Mutating a minibinder against a PqqD family protein

The target is a PqqD family protein from Chloroflexota.

Target sequence: MTSAKRRPTEPRRQRNLADTRQSVERTRQAVREVQAGDDAELHLDPASELFFEFAGPLLLTARDQQEFSTAASIAEFVWMATFMDAATQALMLEEFIEETGLPDNMIPWLLDVYDELAARKAVLIGE

Starting binder: MALSEKEQFKLLEEFLKKNGKLTEYAKEIEKADEEEKKKLIREMIRFIQENGESIKEYVEKKGFQ

Here is the predicted structure of the unmutated complex.
Amino acid sequence: MTSAKRRPTEPRRQRNLADTRQSVERTRQAVREVQAGDDAELHLDPASELFFEFAGPLLLTARDQQEFSTAASIAEFVWMATFMDAATQALMLEEFIEETGLPDNMIPWLLDVYDELAARKAVLIGE
Amino acid sequence: MALSEKEQFKLLEEFLKKNGKLTEYAKEIEKADEEEKKKLIREMIRFIQENGESIKEYVEKKGFQ
Repeated sequence: MTSAKRRPTEPRRQRNLADTRQSVERTRQAVREVQAGDDAELHLDPASELFFEFAGPLLLTARDQQEFSTAASIAEFVWMATFMDAATQALMLEEFIEETGLPDNMIPWLLDVYDELAARKAVLIGE
Repeated sequence: MALSEKEQFKLLEEFLKKNGKLTEYAKEIEKADEEEKKKLIREMIRFIQENGESIKEYVEKKGFQ
């Protein structure tokens, strides 16, 4: 429980699921608005659209191309990890922390992002 | 200066053109034994960092304040 904006709570799957669905829907609206625009140069295949809906919280706050690329890379890491079994996920997170050099005080942020994106993936796939 | 949603979608399209390499890592990681998993995961994370800004630096800007 590391997000400054969220209260520490006991796990309540249904409550977290509803918040996650609302957040995913906001990202879907952003995608629809861009796709409905007069500029037809952007056509995402279904998997790419799904990835953007998954990673929206990180991607939508990017201020430049470098920040966007890094956010997309982190999101892709989480996307791949959450398909793995629990032992492999734990190993992947451990190696991510070590290889990127994250200090201990930033691990809570990473875990909060990981948990949020994992919940978003569950909503997107379960629909 | 913040990126517009249109710019974000164009950048995502470019990013996903490169997605095949990371997918290959994921497939190999799933099949590998414990020693090889660790090696492959490290390689994947190093590949990710070669293509962007320092992940540590990014996290410091976005995460803990």

All structures here are predicted, and every outcome is computed from them rather than measured.

Q: What does E13M+E53K+E60A do to the starting binder?

A: The variant underperforms in silico. Binder M13 gains packing against target L44, but A60 loses touch with target M106. In a binder loop, K53 keeps the backbone hydrogen bond to target T70 while losing the packing there. These losses may outweigh the gain, and the starting binder stays as the parent.

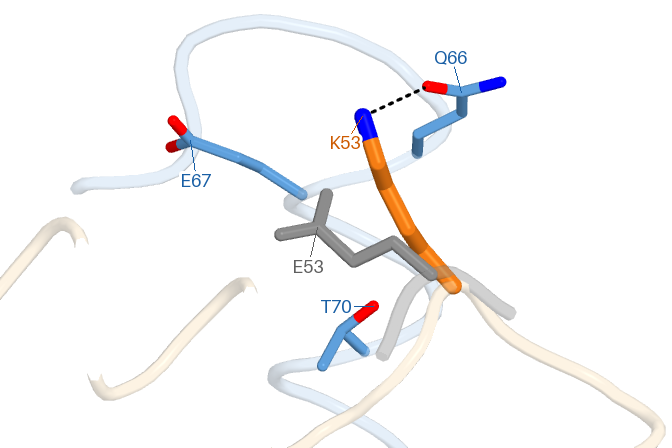
E53K is shown with the old side chain in gray, the new one in orange, and target Q66, E67 and T70 in blue. In every panel, a dashed line is a polar contact in that particular model; the text follows the consensus of the predictions, so the two can differ.

Q: How does F9E+Q49E+E50K fare?

A: It is predicted to bind more weakly. F9, on the binder's first helix, sits among target V31, V34, L42, L44 and F52, of which glutamate retains only L42. A charge in this hydrophobic patch is a likely cause, although E49 also drops a hydrogen bond to the backbone of target E99. Position 50 makes no steady contact either way.

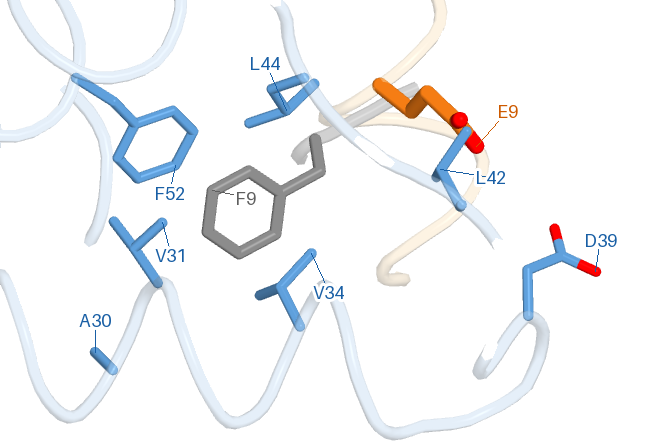
F9E is shown among target V31, V34, L42, L44 and F52.

Q: What about M1Y+K61Y+K62D?

A: This set is computed to be highly unfavorable. In the parent, both third-helix lysines form salt bridges with target E67, and K62 also hydrogen bonds to target T61, while M1 hardly engages. The variant cannot be placed reliably on the target, so repulsion between D62 and target E67 is only a possible explanation.

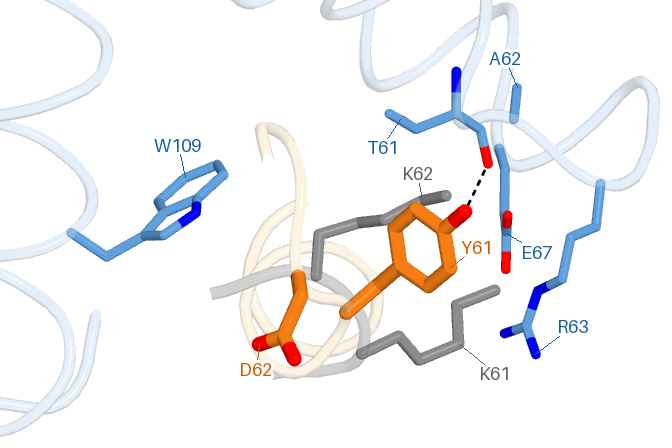
K62D and K61Y appear beside target T61, R63, E67 and W109.

Q: Where does T23L+A26W+V59Y lead?

A: It underperforms the parent in silico. W26 extends from target M80 to F83 and M84, while L23 has no stable partner. Y59 adds a hydrogen bond to target T100 but leaves target M106, and binder I55 separates from target I74. The larger side chains may disturb the fit of the third helix.

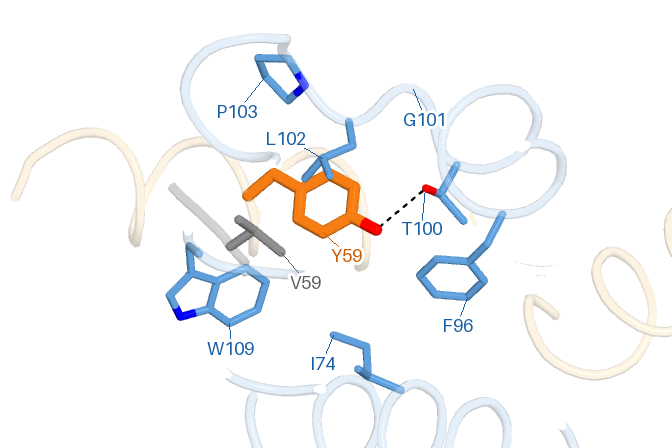
V59Y is drawn with target T100, L102, P103 and W109.

Q: What happens with A26V+I48S?

A: Predicted binding is essentially unchanged, and the parent is kept. V26 reaches target M84 as well as M80, and S48 replaces packing on target S73 with a backbone hydrogen bond. Binder K38 loses its salt bridge to target E95, so gains and losses may cancel.

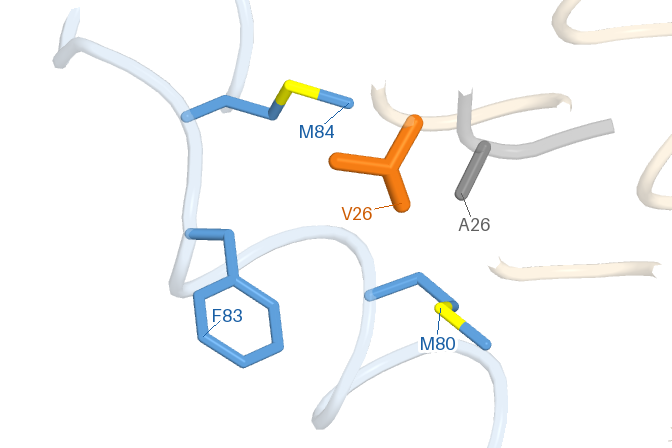
A26V is shown near target M80, F83 and M84.

Q: How does F9L+L12T+Q65P compare with the parent?

A: It outperforms the parent in silico, and all three mutations carry forward. L9 touches the same hydrophobic target residues as phenylalanine did. T12 keeps target F51 and exchanges target F52 and F68 for S48, while the binder's terminal residue 65 still makes no steady contact. Smaller side chains may seat the first helix better, but their separate effects are unknown.

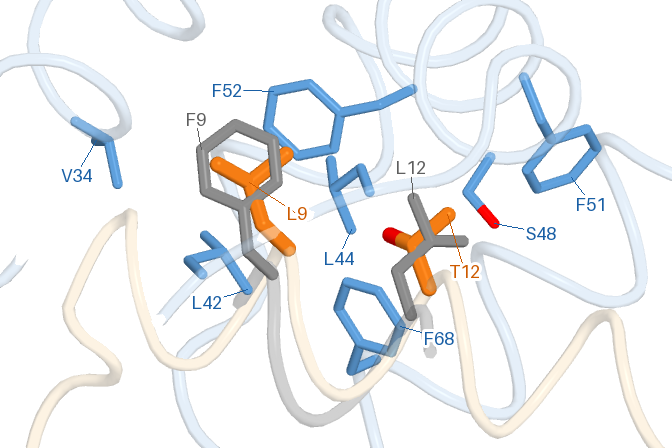
F9L and L12T face target V34, L44, S48, F51 and F52.

Q: What follows from L9F+T12L+V59A?

A: The variant is computed to be unfavorable. Binder positions 9 and 12 regain their original residues and contacts. Alanine at 59 still reaches target W109 but loses target L102 and M106, which valine covered. The reversions, the thinner packing at 59, or both could be responsible.

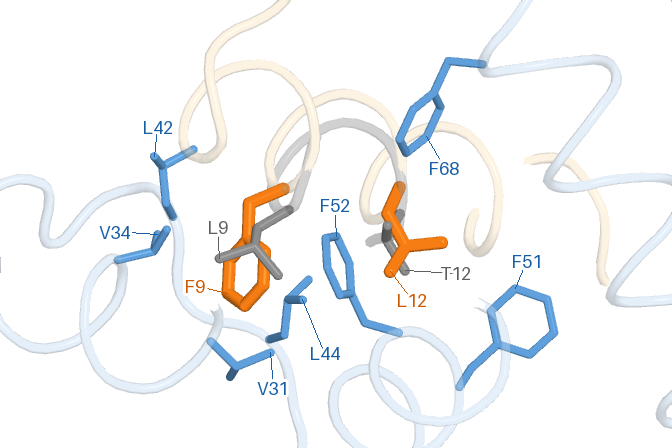
L9F and T12L appear with target V31, L42, F51, F52 and F68.

Q: What is the effect of I45V+Q49E?

A: It is predicted to bind far more tightly and becomes the parent. On the second helix, V45 keeps target F96 and E99 but releases F77 and E95. E49 loses the hydrogen bond to target E99 and only grazes the surface. Meanwhile binder I41 meets target F77, binder T23 meets target M80, and binder Q8 hydrogen bonds to the backbone of target L60. The binder may settle better overall, since the local losses alone do not explain the improvement.

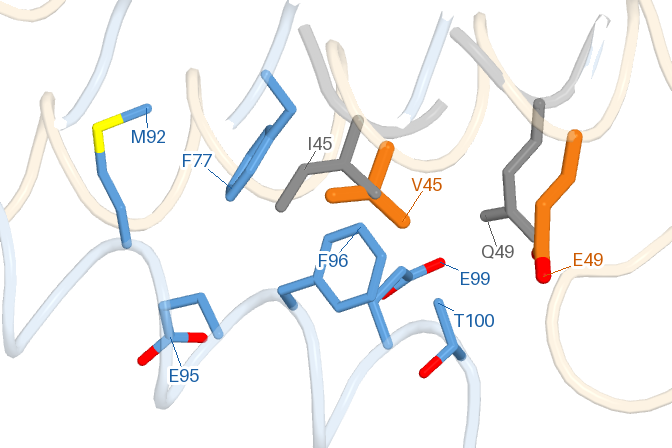
I45V and Q49E are shown against target F77, F96, E99 and T100.

Q: How does L9V+F15K turn out?

A: It underperforms by a wide margin in silico. The shorter V9 no longer reaches target V31. F15 lies against target F51, A72, S73 and E76, whereas lysine hydrogen bonds to S73 and gives up F51 and E76. Both mutations remove nonpolar packing from the first helix, which probably accounts for the drop.

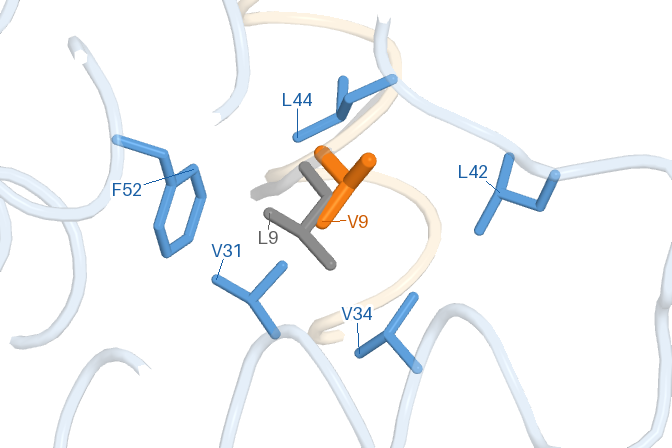
L9V is drawn among target V31, V34, L42, L44 and F52.

Q: And L9I+E13Q+F15R?

A: Much weaker binding is predicted. I9 loses target L42, while Q13 replaces an acid near target D45 with a hydrogen bond to that residue's backbone. R15 hydrogen bonds to target S69 and S73 and forms a salt bridge with target E76, but leaves target F51. These polar gains may not repay the lost aromatic packing.

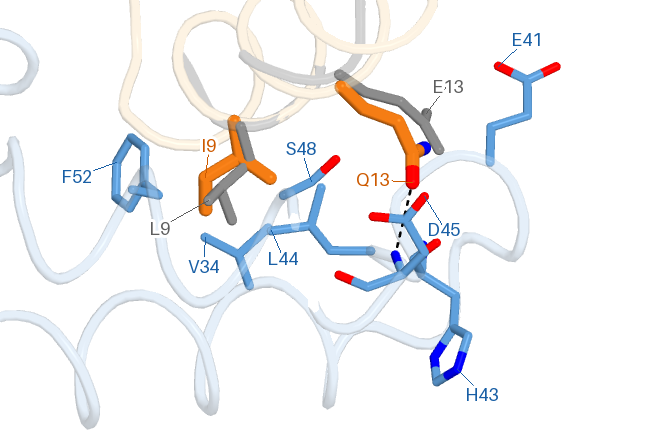
L9I and E13Q appear beside target V34, L44, D45, S48 and F52.

Q: What does K6L+L9E+I29F do?

A: The combination is computed to be strongly unfavorable. Glutamate at binder position 9 sheds target V31, V34 and F52, again suggesting that this patch resists charge. L6 loses target V34 and the lysine's salt bridge to target D39. F29 spreads from target M84 to T88 and M92 without rescuing the variant.

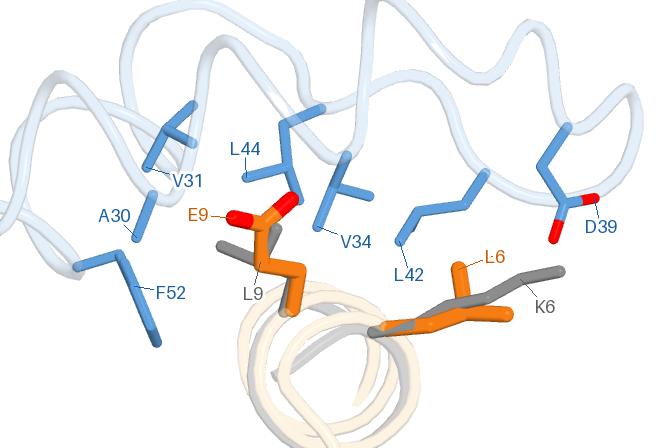
L9E and K6L are shown with target V34, D39, L42, L44 and F52.

Q: What comes of E13Q+E34I+E60K?

A: Tighter binding is predicted, making this the new parent. Q13 stays against target L44, removes the like-charge pairing with target D45, and hydrogen bonds to the backbone of target H43 and D45. As before, position 34 only brushes target L91 and position 60 rests on target M106. The neutral amide offers the clearest explanation, though no variant tests it alone.

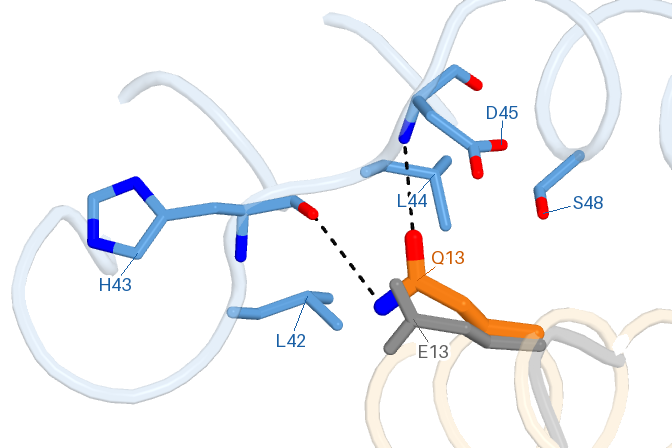
E13Q lies alongside target H43, L44 and D45.

Q: How does Q8M+F15R+A26L perform?

A: It underperforms severely in silico. M8 keeps the packing on target F52, L60 and F68, but cannot reproduce glutamine's hydrogen bonds to the backbone of target L59 and L60. R15 again trades target F51 for polar partners. Either loss could outweigh the added reach of L26 to target F83 and M84.

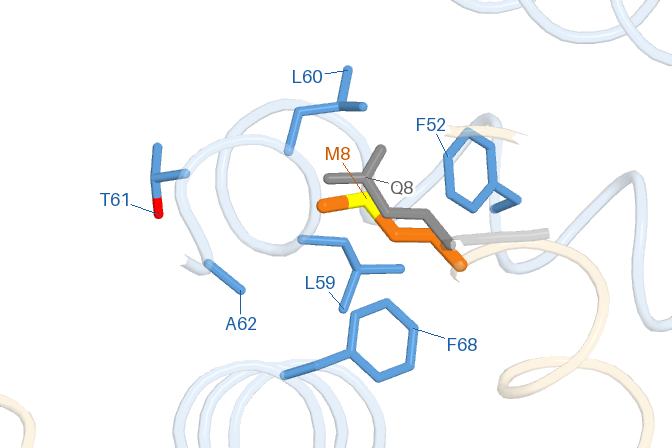
Q8M is drawn with target F52, L59, L60 and F68.

Q: What is the result of I48H+E53Q+F64Y?

A: The variant is predicted to bind far more weakly. H48 hydrogen bonds to target S73 and E76 but loses target F77. Similarly, Y64 hydrogen bonds to target N105 but loses target W109, while Q53 preserves the parent's contacts. Exchanging contact with aromatic rings for polar bonds is a plausible cost.

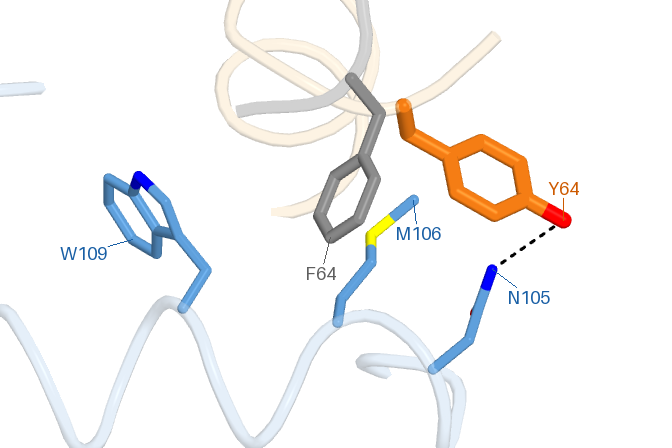
F64Y appears next to target N105, M106 and W109.

Q: Where does F15Q+K38R stand?

A: It is computed to be unfavorable. Q15 hydrogen bonds to target S73 and E76 but, like lysine and arginine before it, misses target F51. R38 keeps its packing and adds a salt bridge to target E95, so the missing phenyl ring is the likelier cause.

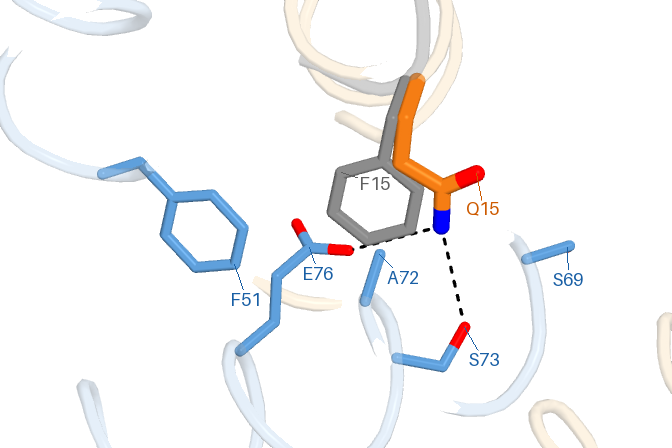
F15Q is shown with target F51, A72, S73 and E76.

Q: What does E5L+E49R+K62L bring?

A: It greatly underperforms in silico. L5 packs against target A30, V34 and F52, and R49 forms a salt bridge with target E99. However, L62 touches target W109 in place of lysine's hydrogen bonds to target T61 and salt bridge to target E67. Losing that polar anchor may dominate, although binder Q8 also loses its bond to target L60.

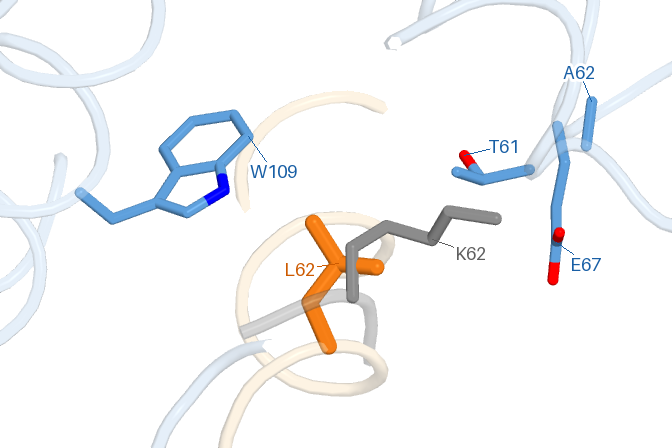
K62L is drawn near target T61, E67 and W109.

The best design overall carries F9L+L12T+E13Q+E34I+I45V+Q49E+E60K+Q65P. It is predicted to bind far more tightly than the starting binder, with a confidently modelled interface.

Final binder: MALSEKEQLKLTQEFLKKNGKLTEYAKEIEKADIEEKKKLIREMVRFIEENGESIKEYVKKKGFP

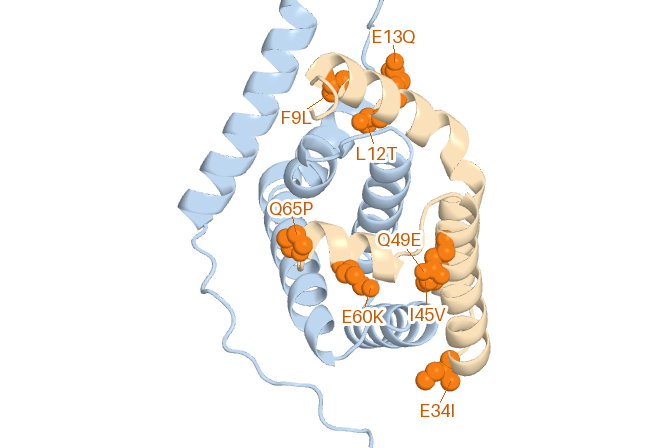
The final complex shows the target in pale blue and the binder in pale orange, with side chains that differ from the start as orange spheres.

The predictions favor a binder that covers this target's hydrophobic patches with all three helices, though every inference rests on combined mutations. On the first helix, they favor leucine at 9 against target V31, V34, L44 and F52, a small threonine at 12, and phenylalanine at 15 against target F51. Further along, binder I41, V45 and I48 supply aliphatic packing around target F77 and F96, with V45 favored alongside E49. Binder V59 and F64 cover target M106 and W109.

The favored polar anchors are glutamines at binder positions 8 and 13, which hydrogen bond to the target backbone, and lysine at 62, which engages target T61 and E67. The predictions argue against an acid at 9, polar or charged replacements at 15, alanine or tyrosine at 59, and removing K62. New hydrogen bonds or bulkier side chains tend not to help when they displace existing hydrophobic packing.